# Tuning a nanobody against a YchJ-like protein

The target is a bacterial YchJ-like middle NTF2-like domain-containing protein.

Target sequence: MKNCYCSSDRPFADCCQLFLEGKAKPSTAEALMRSRYSAYVTVDVAYLLKTTHPSTRKLHNAETIENWAKSNSWQRLEIISIVDGGEKDKQGIVEFKVFYLDSESKPQIHHERSNFAKELGKWFFVDGKIIEIII

Starting nanobody, numbered sequentially: QVKLQESGGGLVQPGESLTLSCAVSVRTFRAYNLGWYRQAPGKQREMVASILNPDVIKYLDSVKGRFTVSRDNTKNTVKLQMNSLKPEDTAIYYCNAERLAFSPNKNYWGQGTQVTVSS

Folding the sequences together gives this model.
Amino acid sequence: MKNCYCSSDRPFADCCQLFLEGKAKPSTAEALMRSRYSAYVTVDVAYLLKTTHPSTRKLHNAETIENWAKSNSWQRLEIISIVDGGEKDKQGIVEFKVFYLDSESKPQIHHERSNFAKELGKWFFVDGKIIEIII
Amino acid sequence: QVKLQESGGGLVQPGESLTLSCAVSVRTFRAYNLGWYRQAPGKQREMVASILNPDVIKYLDSVKGRFTVSRDNTKNTVKLQMNSLKPEDTAIYYCNAERLAFSPNKNYWGQGTQVTVSS
Repeated sequence: MKNCYCSSDRPFADCCQLFLEGKAKPSTAEALMRSRYSAYVTVDVAYLLKTTHPSTRKLHNAETIENWAKSNSWQRLEIISIVDGGEKDKQGIVEFKVFYLDSESKPQIHHERSNFAKELGKWFFVDGKIIEIII
Repeated sequence: QVKLQESGGGLVQPGESLTLSCAVSVRTFRAYNLGWYRQAPGKQREMVASILNPDVIKYLDSVKGRFTVSRDNTKNTVKLQMNSLKPEDTAIYYCNAERLAFSPNKNYWGQGTQVTVSS
């Protein structure tokens, strides 16, 4: 029994796998974010598109997502902060870091502050802002 | 602000070569798809060459075998080697960098550099 990719310390079968297989739905923005990270690790593009809000879904390219997810060795998700996004909220913000090795095995950190919205009882990822270091 | 700076354009004769270079002002350069696009007067901008992460390279059919795109992740540059230039290659060439993300990818563009191949 393996622990969930999302770093929750729960078995995958009792955590994100339930969401990826559609046996349960995430009740918070954080739970959705964790499940989407697990979808990148397992290259579940259909789940990523399905959980993206309809207003921004067409801005994503399935081939680009698949290639990027496959090319990286995803190491760890770290939730930095959460603003709203609870079971009774309709909006939430999750700031997170993802640690990975790229296609040349170089350590990378992806840092993003993402917006989530709940519609008809379902949480969706809407959009986000990359926190970039400029040189 | 992410900045892209092209260089290497100019006026050349048919059959000659040019190398275009583009410097990208980010620490996370490895997290970008890179490409070169061109726009001739009265025409739409078209993809000329691209490097999709991790290592998928695509070319416009009419430049295949003559142009080579490459990236240098230590210098944060993408280059376009243009050999056997033809008058039809005359255009403004633009560097493109696409930031890979969990959110929709953002695209950044350079100011462009003119390539003119005399007829």

Every structure and binding outcome here is computed rather than measured.

## CDR2 and the CDR3 tip

Trial 1. The binder's Asn53 and Pro54 meet target Ser71, while its Ser103 hydrogen-bonds to Glu112 and touches Phe125 and Gly128. What do N53S, P54H and S103A do together?

Prediction: Stability is about the same, so the starting design remains the baseline. His54 adds contact with target Asn67, but the binder loses side-chain hydrogen bonds at 53 and 103. These effects may offset one another.

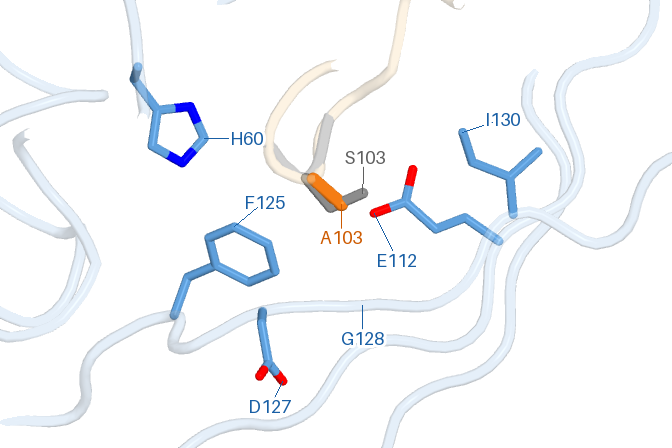
S103A near target Glu112, Phe125 and Gly128, with the old side chain gray, the new orange and target residues blue. The close-ups each come from a single predicted structure, whose polar contacts are dashed; some don't hold up in repeat predictions, and the text doesn't count them.

Trial 2. Binder Ala101 rests against target Ile130. What happens when A101S adds a hydroxyl?

Prediction: The complex is essentially unaffected, and alanine stays. Ser101 keeps that contact and hydrogen-bonds to target Glu112, perhaps only repaying the cost of removing water from the hydroxyl.

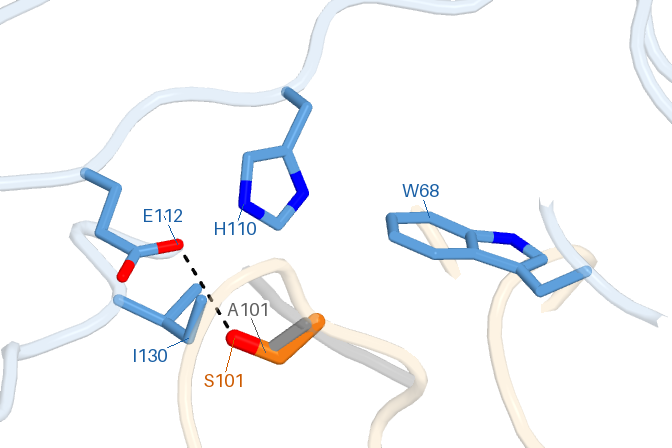
A101S beside target Glu112 and Ile130.

Trial 3. Binder Pro54 lies against target Ser71. How does P54Q fare?

Prediction: It stabilizes the complex and enters the baseline. Gln54 reaches target Glu104, although backbone hydrogen bonds to target Ile133 and Ile135 disappear. A flexible polar side chain may suit the acidic loop around Glu104.

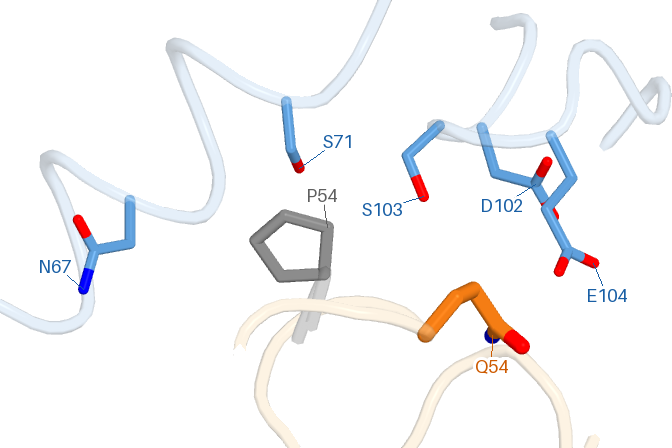
P54Q with target Ser71 and Glu104.

## CDR3 and its neighbors

Trial 4. Binder Arg99 touches target Ile130 and forms a salt bridge with Glu132. What does R99M do?

Prediction: The mutation destabilizes the complex and is dropped. Met99 preserves the Ile130 contact but cannot pair with Glu132, suggesting that the charge matters.

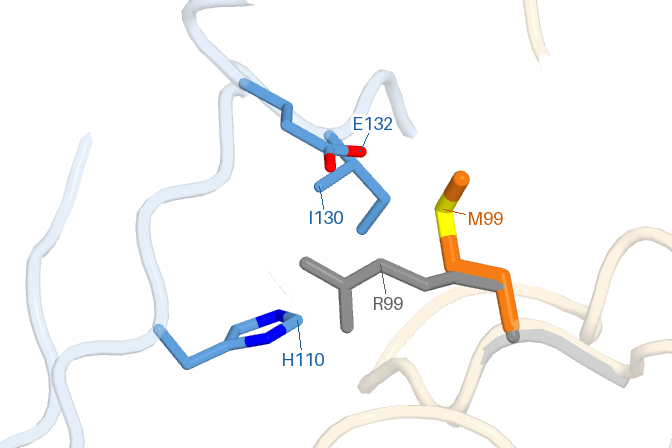
R99M beside target Ile130 and Glu132.

Trial 5. What if R99F puts an aromatic ring where that arginine meets target Ile130 and Glu132?

Prediction: The complex is strongly destabilized, so Arg99 stays. Phe99 touches target His110 and Ile130 without a salt bridge. Its rigid ring may also fit less easily than methionine.

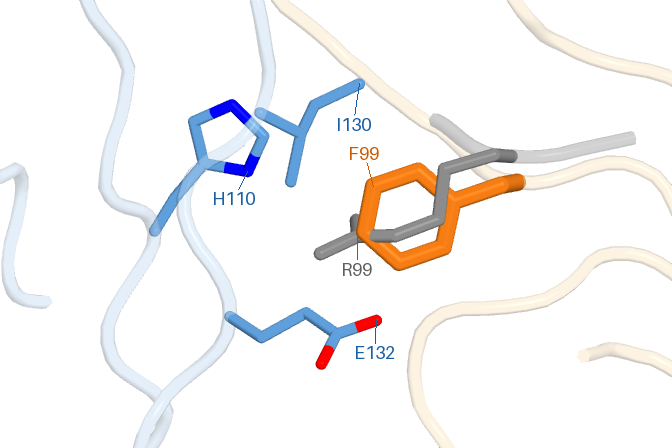
R99F with target His110, Ile130 and Glu132.

Trial 6. Binder Phe102 fills a target pocket lined by Met33, Tyr37, Tyr40, Trp68, Trp74, Phe96, Val98 and His110. Next along CDR3, Ser103 bonds to target Glu112, and Pro104 meets target Leu59, His60 and Asp127. What follows from F102Y, S103G and P104K?

Prediction: Together they greatly destabilize the complex and are discarded. The binder cannot be placed reliably, so its contacts are unknown. Adding glycine and removing proline might loosen the loop, but no single mutation can be blamed.

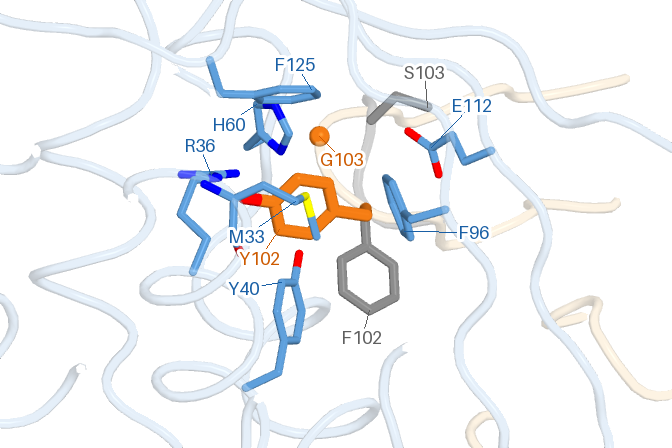
F102Y and S103G, laid onto the baseline pose, near target Tyr40, Phe96 and Glu112.

Trial 7. The binder's Arg99 pairs with target Glu132, its Phe102 occupies the pocket, and its Pro104 adjoins target Leu59 and His60. How do R99E, F102I and P104L fare?

Prediction: Destabilization is severe, and the baseline stands. No dependable binding geometry emerges. Repulsion from Glu132, an underfilled pocket and a looser loop could each contribute.

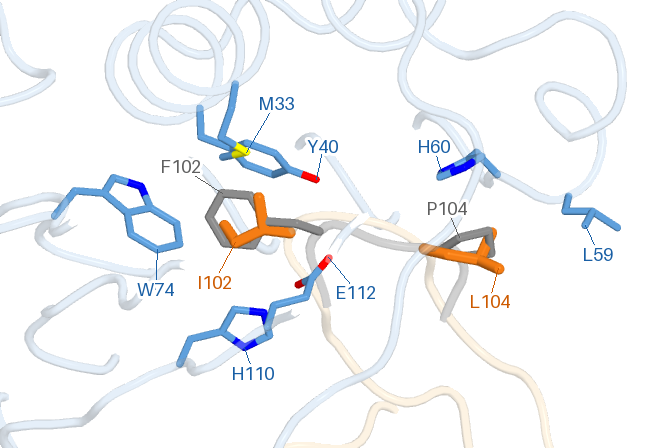
F102I and P104L with target Tyr40, Leu59, His60 and Trp74.

Trial 8. Binder Tyr32 and Glu98 graze target Glu132 and Thr64, respectively, while binder Asn53 contacts Ser71. What comes of Y32E, N53S and E98L?

Prediction: This set sharply destabilizes the complex and is left behind. Glu32 only brushes target Trp68, while Ser53 and Leu98 find no lasting partner. The binder shifts, and its Lys58 loses a salt bridge to target Glu63, so the damage may extend beyond the mutated sites.

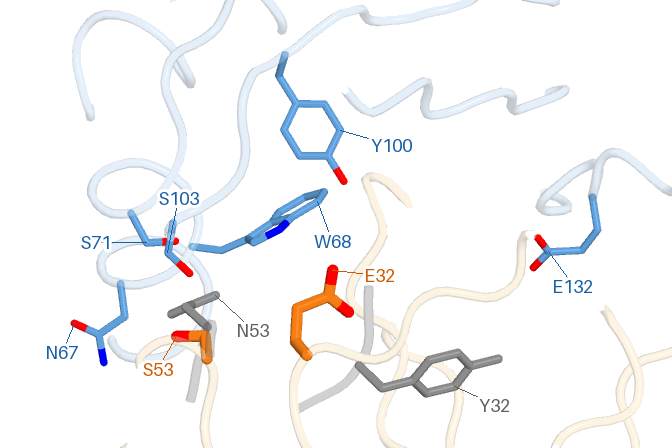
N53S and Y32E with target Trp68, Ser71 and Glu132.

## The pocket, CDR1 and CDR2

Trial 9. Binder Arg27 lies along target Ile133 and Ile135, binder Phe102 sits in the pocket, and binder Asn107 has no consistent contact. What do R27I, F102Y and N107H do?

Prediction: The trio stabilizes the complex and is carried forward. Ile27 touches target Glu132, Tyr102 keeps most pocket contacts and the backbone hydrogen bond to target Glu112, and His107 remains unengaged. These contacts do not reveal which mutation helps.

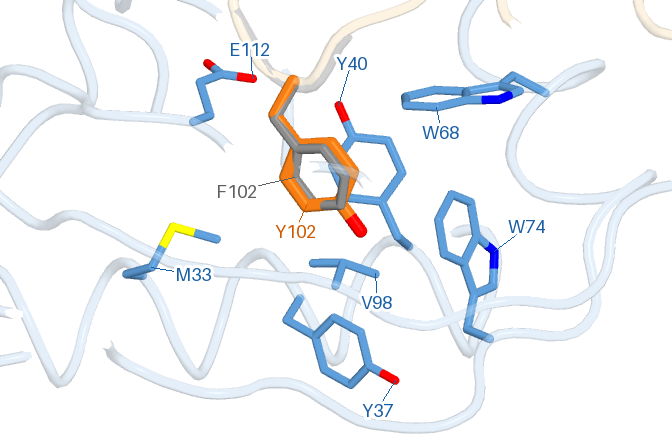
F102Y among target Met33, Tyr40, Trp68 and Trp74.

Trial 10. In the binder's CDR1, Asn33 just reaches target Thr64. What does lengthening it with N33Q do?

Prediction: The complex is stabilized, and Gln33 joins the baseline. It still only grazes Thr64. Elsewhere, binder Tyr102 gains target Tyr37 and binder Asn53 gains target Ser103, while other contacts fade, including binder Gln54 with Glu104. The benefit may be indirect, since the local contact does not explain it.

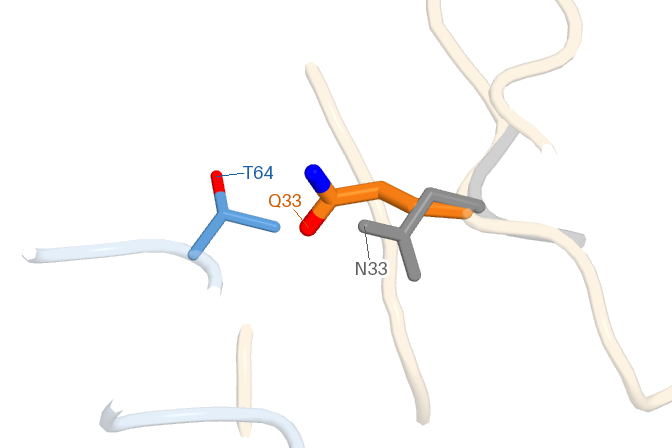
N33Q beside target Thr64.

Trial 11. Binder Asn53 hydrogen-bonds to target Ser71 and touches target Ser103. How does N53Y fare?

Prediction: It markedly destabilizes the complex, so asparagine stays. Tyr53 hydrogen-bonds to target Asn67 and Asn72 and leans on Trp68 and Ser71, but binder Leu52 and Val56 lose Asn67. The bulky ring may gain its contacts by displacing its neighbors.

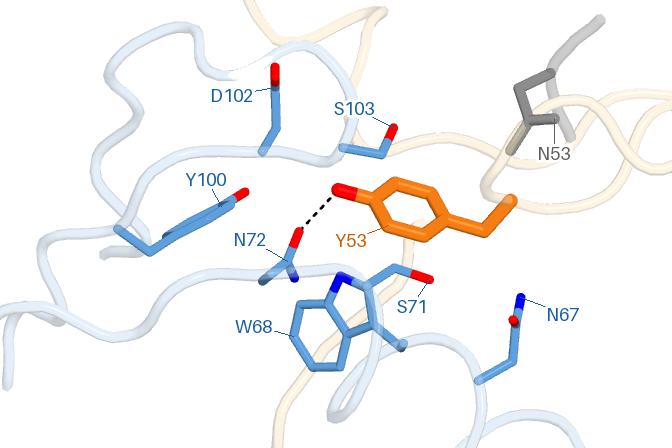
N53Y near target Asn67, Trp68, Ser71 and Asn72, with the old binder laid onto the new pose.

Trial 12. Binder Tyr102 sits among the target pocket's aromatic rings. What happens when Y102F removes its hydroxyl?

Prediction: Stability hardly changes, and the baseline keeps tyrosine. Phe102 makes the same contacts and adds target His110. The ring probably matters more than the hydroxyl, which suggests that F102Y alone drove neither trial 6 nor trial 9.

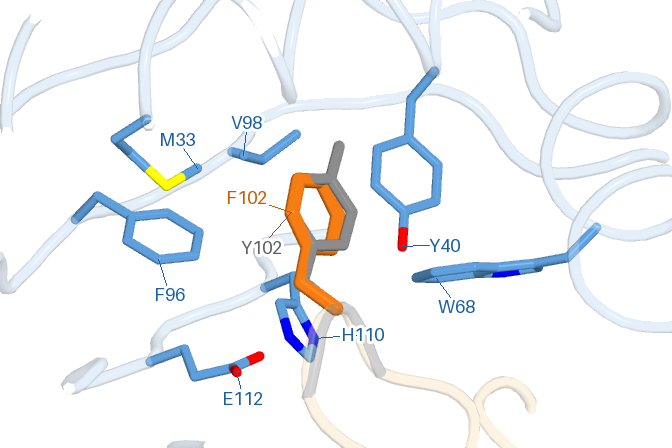
Y102F among target Tyr40, Trp68, Phe96 and His110.

Trial 13. Binder Thr28 in CDR1 lightly contacts target Gln108 and Glu132. What is the effect of T28L?

Prediction: A large destabilization rules it out. With no trustworthy placement of the binder, the cause is uncertain. Threonine's small size or hydroxyl may help shape CDR1.

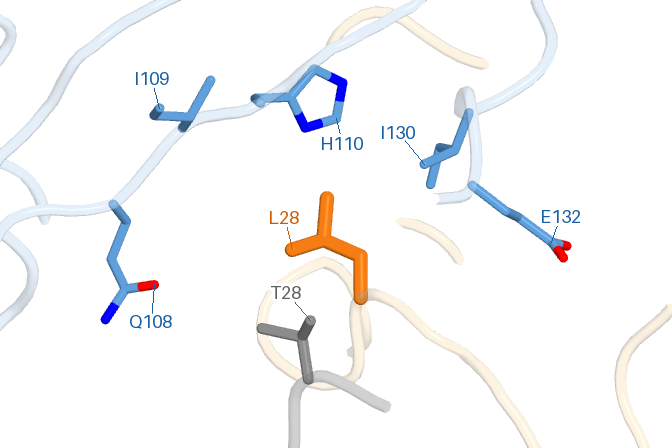
T28L near target Gln108 and Glu132.

## The base of CDR3

Trial 14. Binder Arg99 still meets target Ile130 and Glu132. What does R99M do on the present baseline?

Prediction: This time it destabilizes the complex strongly, and arginine is retained. Met99 again keeps Ile130 and loses the salt bridge, supporting a role for charge. The contacts leave the larger penalty unexplained.

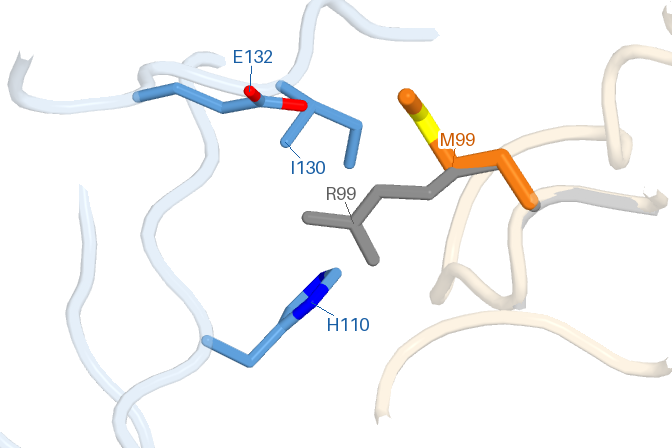
R99M with target His110, Ile130 and Glu132.

Trial 15. Binder Glu98 skims target Thr64. What does E98Y bring?

Prediction: It destabilizes the complex and is not adopted. Tyr98 rests on Thr64 and hydrogen-bonds to the backbone of target Leu59. However, binder Pro104 loses target Asp127, and binder Arg30 nears the like-charged target Lys106, which may outweigh those gains.

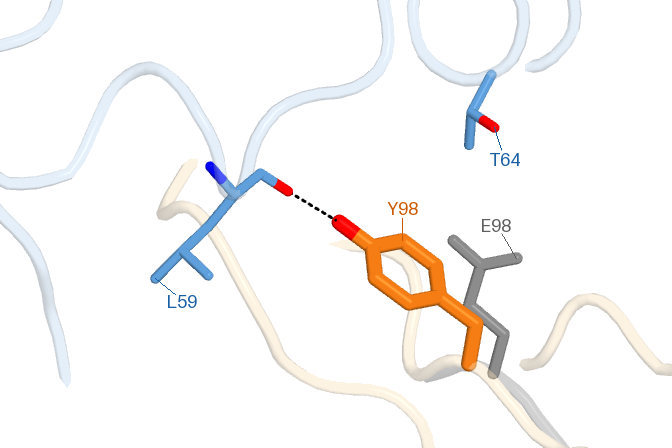
E98Y beside target Leu59 and Thr64.

## The whole interface

The best design comes from trial 10 and carries R27I, N33Q, P54Q, F102Y and N107H. It is predicted to form a far more stable complex than the starting nanobody, with a confidently modelled interface.

Final sequence: QVKLQESGGGLVQPGESLTLSCAVSVITFRAYQLGWYRQAPGKQREMVASILNQDVIKYLDSVKGRFTVSRDNTKNTVKLQMNSLKPEDTAIYYCNAERLAYSPNKHYWGQGTQVTVSS

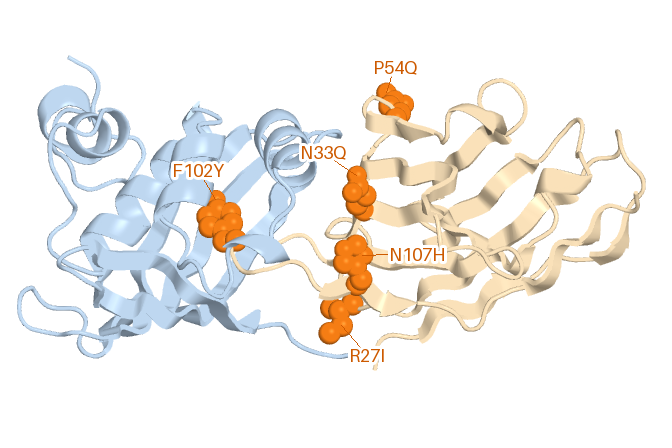
The final complex, with the target pale blue, the binder pale orange and side chains that differ from the start as orange spheres.

The predictions favor a binder anchored by CDR3, with phenylalanine or tyrosine at 102 in the target's aromatic pocket and arginine at 99 paired with target Glu132. The best design also keeps its Ser103 bonded to target Glu112 and its Pro104 against Leu59 and His60, though neither is tested alone. Around this core, binder Arg30 pairs with target Asp102 and Glu104, and binder Lys58 with target Glu63.

Elsewhere on the binder, the predictions favor glutamine at 33 and 54 and compact polar residues at 28 and 53. They argue against removing the positive charge at 99, placing leucine at 28, or introducing tyrosine at 53 or 98, even when the larger side chain makes new contacts.